Designing a minibinder against a Streptomyces carrier domain

How does a small helical protein grip a surface that is partly greasy and partly polar? The site on this target, a carrier domain-containing protein from Streptomyces, sets leucines and phenylalanines beside acidic side chains and a glycine-rich loop. A binder has to shield the hydrocarbon from water while offering new partners to any polar groups it buries.

The target sequence: MTAPPSRTPTSTADQPHISRTWPHIKTPGGTVTDNLAAQSPSTSGDAEAAAEVVRRIWAQVLEVSPDSVDVHHSDFFEMGGYSLLALQAIGRILAEYGVDEVEAVEWEGELLNRLFENATPMTQAEFLAEKGCGTPSAANSTHV

The starting binder, 87 residues long: SYLELYERLIEKAREETGPEDAAELVESLRFVKRRYGLRRFKEIAKLLLKLEVKYYRRQGRKIGMSDEEIERTLEAIKIIQEFLENN

Co-folded model of the target and the binder:
Amino acid sequence: MTAPPSRTPTSTADQPHISRTWPHIKTPGGTVTDNLAAQSPSTSGDAEAAAEVVRRIWAQVLEVSPDSVDVHHSDFFEMGGYSLLALQAIGRILAEYGVDEVEAVEWEGELLNRLFENATPMTQAEFLAEKGCGTPSAANSTHV
Amino acid sequence: SYLELYERLIEKAREETGPEDAAELVESLRFVKRRYGLRRFKEIAKLLLKLEVKYYRRQGRKIGMSDEEIERTLEAIKIIQEFLENN
Repeated sequence: MTAPPSRTPTSTADQPHISRTWPHIKTPGGTVTDNLAAQSPSTSGDAEAAAEVVRRIWAQVLEVSPDSVDVHHSDFFEMGGYSLLALQAIGRILAEYGVDEVEAVEWEGELLNRLFENATPMTQAEFLAEKGCGTPSAANSTHV
Repeated sequence: SYLELYERLIEKAREETGPEDAAELVESLRFVKRRYGLRRFKEIAKLLLKLEVKYYRRQGRKIGMSDEEIERTLEAIKIIQEFLENN
């Protein structure tokens, strides 16, 4: 990860190690101690996994090759996106994670607001990681 | 009340953008109502309109709009934003 211009300062993940309590959305069950060494690199984890999901869905909505979407630098609007496509992309992303319909409505608003400030896939992925979303569950929304 | 706001905003959008230009904005507002429901409509519509302004400022010329067309579009969006803020 490069130094982000509009993100909070202090190197990439300022987050302290937190407990493994993710009661709302199932995440990969890492152990705190054993995973500290493996998770010390800030580039692994939920945000990277979520960025790949976002990249794929943006490519679908924008009708471009996934290889043409750079998770750190591609701007949704410069690639031909506009507000309705953004709502469609966000809706598909949350469906991929099987987010409950009530919760999805609230998260869509927050994702749209963040897209307004920085229109990259990584910005979307960072929100998803904050909610414990990384690798999608098996198959579409079996947990819906 | 929430339904009344939604219906008034749709009507305002059509009034300010004319029949041919209204279709995309109205369609987007209808999508917001369908996806987010009436309770969240005002909040999400405010964000959508801010994205519309940013879009036309950044991309208007690239998609073939003249400066005059961009200015008229931004003025229309501003009027719609003010209507939403006051209601």

Every structure described here is computed, and each gain, loss or lack of change in binding is likewise an estimate, with no measurement behind it. Each mutant is made from and compared with the current lead, which at first is the starting binder. Target residues are always identified as such, and all others belong to the binder.

1. What does R40I/L48Q do in helix 3, where R40 rests against target V105 and L48 against target S83 and L87? The pair is predicted to weaken binding greatly, and the starting binder remains the current lead. The mutant cannot be placed reliably on the target, so its contacts are unknown. A polar amide beside a target leucine may be costly, but so may the loss of the arginine.

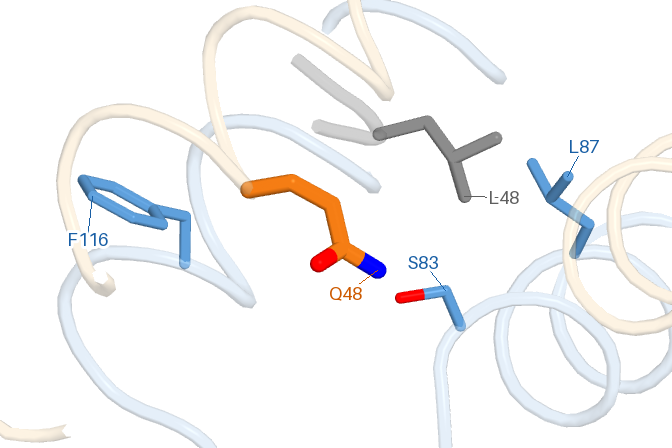
L48Q overlaid on the earlier pose, with the old side chain in gray, the new one in orange and target S83, L87 and F116 in blue. Throughout, dashed lines are the polar contacts of just the one model drawn; the text follows the consensus of the predictions, so the two can differ.

2. Also in helix 3, L47 touches target L112, while R58 has no consistent partner, so what follows from L47K/R58A? This mutant is expected to be a much stronger binder and becomes the current lead. K47 lies along target G109 and L112 and hydrogen bonds to target N113, while A58 settles against target F77 and E78. The binder shifts, bringing K54 onto target F77 and Y55 onto target G80 and G81. Lysine offers both a greasy stem and a polar tip, and alanine may let the helix approach more closely, but neither replacement can claim the gain alone.

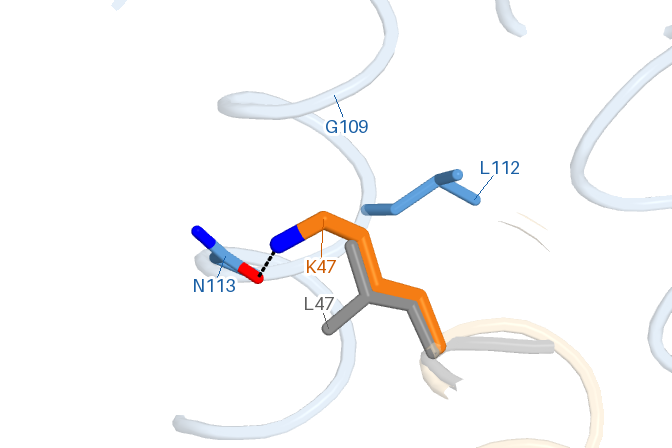
L47K beside target G109, L112 and N113, with the old binder laid onto the new pose.

3. What about E52H/A58F, when E52 in helix 3 forms a salt bridge with target R20 and a hydrogen bond with target S83, and A58 meets target F77 and E78? Binding is predicted to weaken sharply, and the pair is dropped. H52 keeps the hydrogen bond but loses the salt bridge. F58 reaches target D75 as well, yet the binder moves and Q59 loses its hydrogen bond to the backbone of target E78. The large ring may prop the helix away, though the missing carboxylate could also matter.

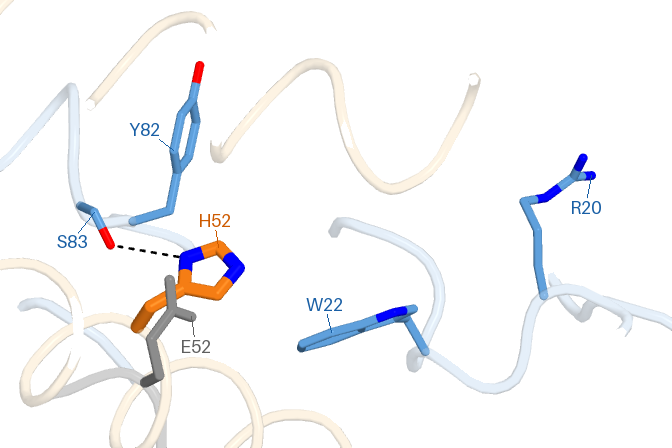
E52H with target R20, W22, Y82 and S83.

4. Y55 in helix 3 lies against target R20, G80, G81 and Y82, so what happens when Y55F removes its hydroxyl? Predicted binding is about the same, and the current lead keeps tyrosine. In a shifted pose, F55 still touches target G81 and Y82, and Q59 picks up target G80. The ring appears to be enough for this loop.

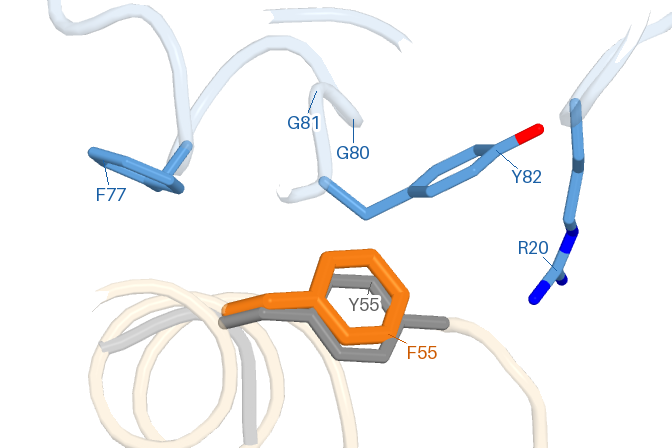
Y55F with target R20, F77, G80, G81 and Y82, the old binder superimposed on the new pose.

5. How does Q59L fare, given that Q59 in helix 3 touches target I25 and hydrogen bonds to the backbone of target F77 and E78? A far weaker binder is expected, and glutamine stays. No trustworthy model of the complex emerges. Leucine is similar in size but its side chain cannot hydrogen bond, so the likely cost is target backbone left without a partner.

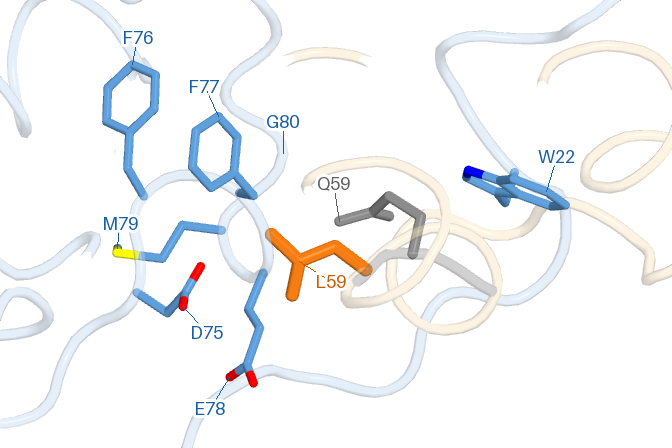
Q59L overlaid on the earlier pose, near target W22 and D75 through G80.

6. Where L48 in helix 3 meets target S83 and L87, what is the effect of L48V? It is predicted to strengthen binding, and this mutant becomes the current lead. V48 gives up those packing contacts, but the binder resettles: the backbone of V48 hydrogen bonds to target S83, and S28 to the backbone of target L84. A shorter nonpolar side chain probably makes room for these bonds, which the longer, polar glutamine tried earlier might not do.

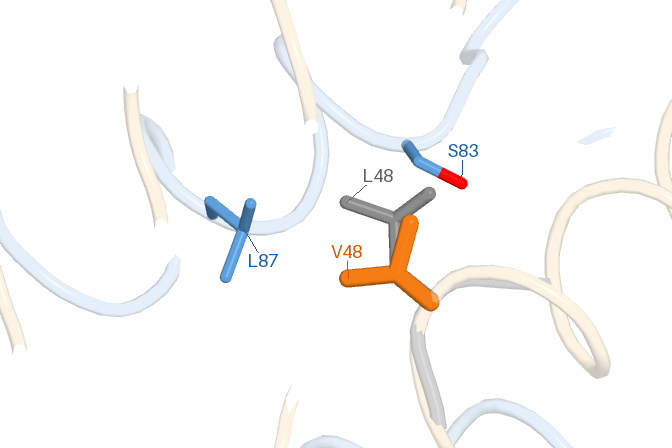
L48V beside target S83 and L87, with the old binder laid onto the new pose.

7. In helix 2, E27 touches target L84 and F31 covers target L84 and L87, so what should E27I/F31K do? The mutant is expected to be a weaker binder and is set aside. I27 finds no lasting contact, and K31 reaches only target L84. As the pose changes, S28 loses its hydrogen bond and R35 its salt bridge to target E108. Trading an aromatic ring for a charge over two leucines is a plausible cause, although the replacement at 27 may contribute.

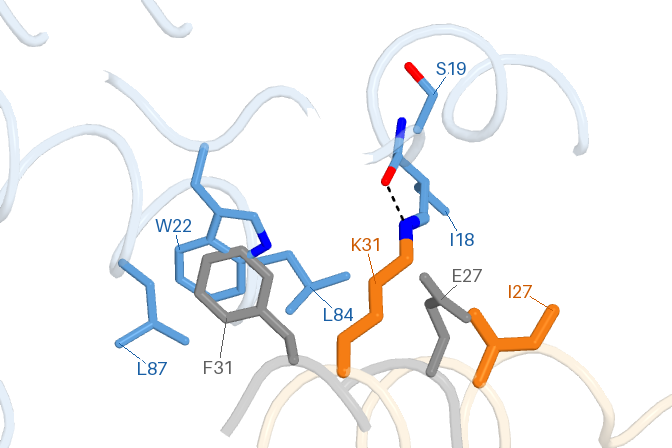
E27I/F31K with target I18, S19, W22, L84 and L87.

8. What comes of D21G/Y55W, when D21 in helix 2 only grazes target P5, S6 and R7, and Y55 sits on target G80, G81 and Y82? These replacements are predicted to weaken binding substantially, and neither is kept. W55 does hydrogen bond to the backbone of target G80 and G81, but the binder is displaced and V48 loses its bond to target S83. The indole may be too bulky, or glycine may loosen helix 2. New hydrogen bonds at one position need not improve the interface as a whole.

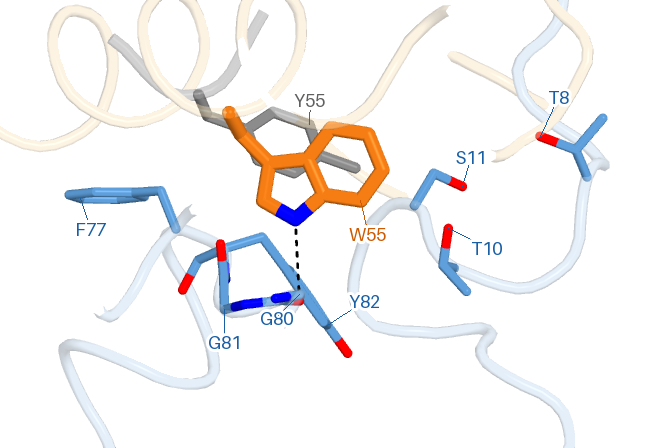
Y55W with target F77, G80, G81 and Y82, along with target T8, T10 and S11.

9. E24 in helix 2 leans on target Y82, and K47 spans target G109 and L112 while bonding to target N113, so how does E24W/K47L compare? Weaker binding is predicted, and the current lead stands. W24 merely brushes target I18, L47 touches target N113 without a hydrogen bond, and the shifted pose costs V48 its bond to target S83. Tryptophan may fit poorly beside the loop, but both positions lose contacts and the blame cannot be divided.

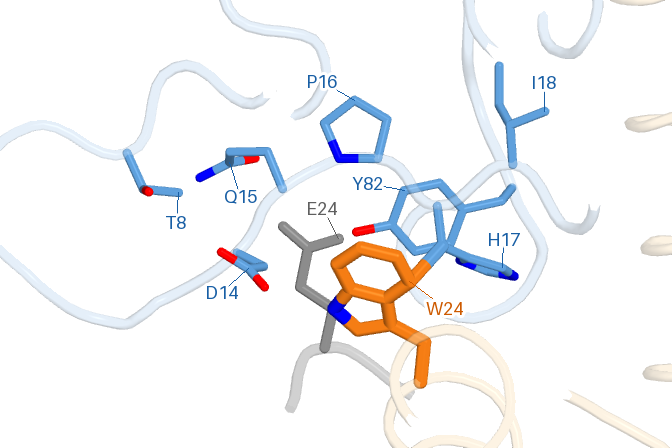
E24W with target T8, D14 through I18, and Y82.

10. And E24Q/I44F, with E24 against target Y82 and I44 in helix 3 just within reach of target L112? This mutant is expected to be a stronger binder and takes over as the current lead. Q24 stays on target Y82, while F44 spreads across target V105, G109 and L112. With the accompanying shift, Y36 gains target L87, and R40 leaves target V105 for a salt bridge with target E106. Glycine leaves a hollow on a helix surface, and the ring plausibly fills the one at target G109, though removing the charge at 24 may also help.

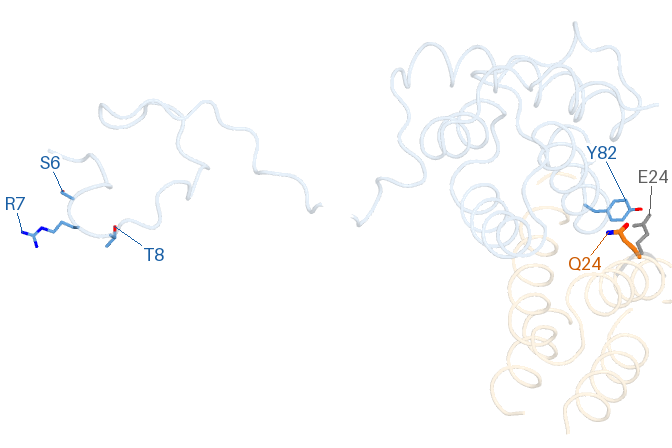
E24Q with target S6, R7, T8 and Y82.

11. Along helix 3, K50 rests on target F116, and K62 holds target E78 by a salt bridge and a hydrogen bond to its backbone, so what does K50E/K62R change? Binding is predicted to stay much as it is, and both lysines remain. E50 still touches target F116, suggesting that this contact needs only the side chain's stem. R62 hardly reaches target E78, so the lysine's bonds may be worth little, as is common where water competes.

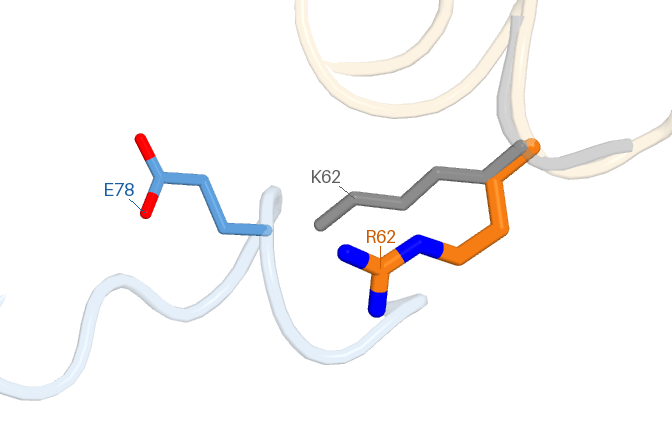
K62R beside target E78.

12. What results from T17M/K47Q, which alters a loop residue with no regular target contact and the lysine that meets target G109, L112 and N113? The mutant is expected to bind about equally well and is not carried forward. M17 also lacks a partner. Q47 touches target L112 and hydrogen bonds to the backbone of target G109, while contacts around target S83 are reshuffled. A positive charge at 47 seems dispensable.

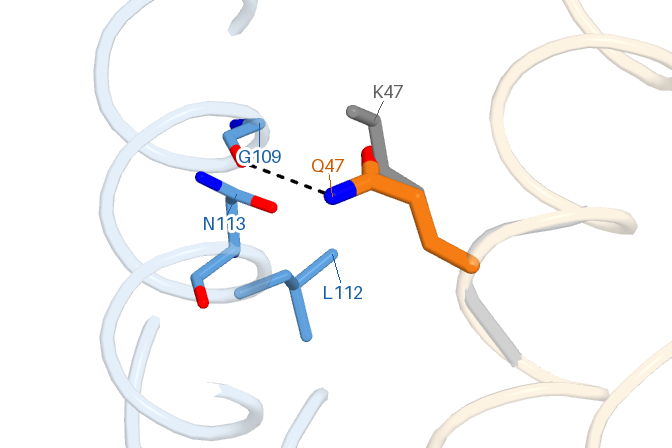
K47Q near target G109, L112 and N113, the old binder superimposed on the new pose.

13. L51 in helix 3 sits against target F77 and F116, so how does the site receive L51R? The replacement is predicted to weaken binding severely, and leucine is retained. The modelling yields no dependable pose to inspect. Arginine can stack on aromatic rings, but here it probably forces a long, charged group into a space suited to compact hydrocarbon.

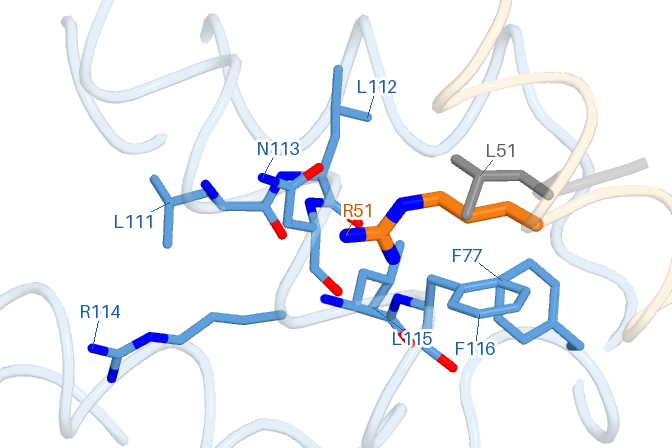
L51R overlaid on the earlier pose, with target F77 and L111 through F116.

14. With E27 on target L84 and K47 on target G109, L112 and N113, where does E27G/K47R lead? No appreciable change in binding is predicted, so the current lead is unchanged. G27 scarcely touches target L84. R47 preserves the lysine's contacts and adds a hydrogen bond to the backbone of target G109. Unless the two effects cancel, the side chain at 27 matters little, which casts more suspicion on F31K in the seventh mutant.

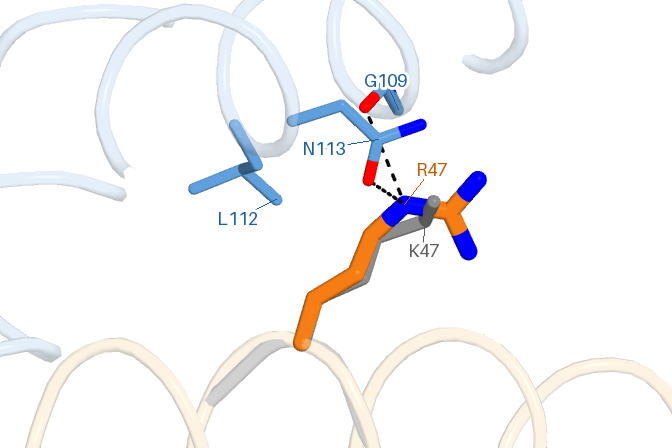
K47R with target G109, L112 and N113, the old binder laid onto the new pose.

15. What if K62Y puts a ring in place of the lysine that bonds to both the side chain and the backbone of target E78? Expected binding is essentially unchanged, and the replacement is not adopted. Y62 makes no persistent contact with the target. Coming alone, this replacement is better evidence that the salt bridge contributes little.

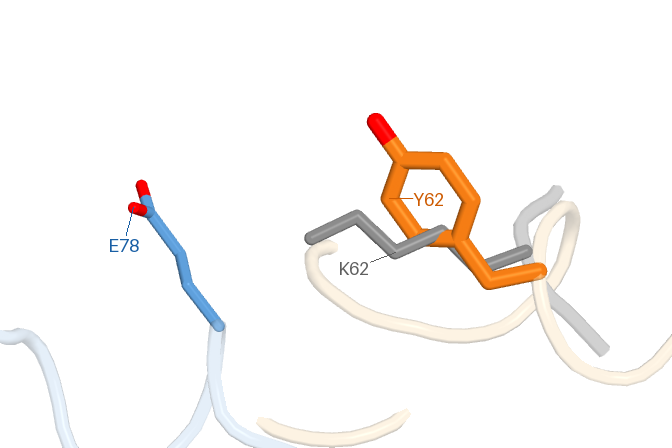
K62Y beside target E78.

16. How does K47I behave, exchanging the lysine that lies on target G109 and L112 and bonds to target N113 for a branched hydrocarbon? It is expected to be a comparable binder, and lysine stays. I47 touches target L112 and N113, and in the adjusted pose K50 supplies a hydrogen bond to target N113, although the backbones of V48 and E52 lose theirs to target S83. A neighbour may be covering for the lost polar tip.

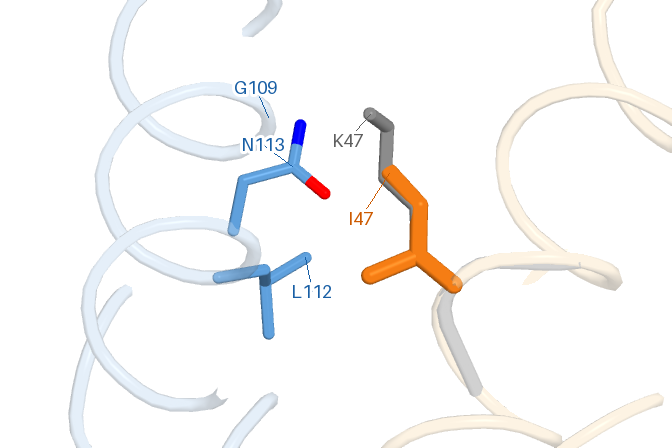
K47I near target G109, L112 and N113, with the old binder laid onto the new pose.

The best design of the series is the tenth mutant, which carries E24Q/I44F/L47K/L48V/R58A. It is expected to be a much stronger binder than the starting design, and its interface is modelled with confidence.

Its sequence: SYLELYERLIEKAREETGPEDAAQLVESLRFVKRRYGLRRFKEFAKKVLKLEVKYYRAQGRKIGMSDEEIERTLEAIKIIQEFLENN

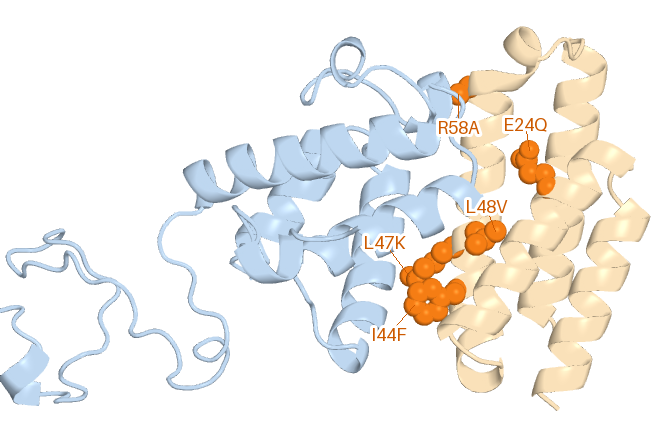
The whole final complex, with the target in pale blue, the binder in pale orange and the side chains that differ from the start as orange spheres.

What, then, does this target want from a binder? The predictions favor nonpolar side chains over its hydrophobic patches: leucine at 51 against target F77 and F116, phenylalanine at 31 over target L84 and L87, and phenylalanine at 44 across target V105, G109 and L112. They favor small residues where helix 3 comes close, valine at 48 and alanine at 58, and either tyrosine or phenylalanine at 55 on the glycine-rich loop. Among polar contacts they favor glutamine at 59, bonded to the backbone of target F77 and E78. The best model also has E52 bonded to target S83, and R35 and R40 paired with target E108 and E106. The evidence is firmest at 48, 51, 55 and 59, where single replacements isolate the effect.

Position 47 accepts lysine, arginine, glutamine or isoleucine with little predicted change in binding, and 62 can give up its salt bridge. The predictions argue most clearly against arginine at 51 and against losing the amide at 59. Less certainly, because these come in paired replacements, they disfavor a charge at 31, a polar side chain at 48, histidine at 52 and extra bulk at 24, 55 or 58.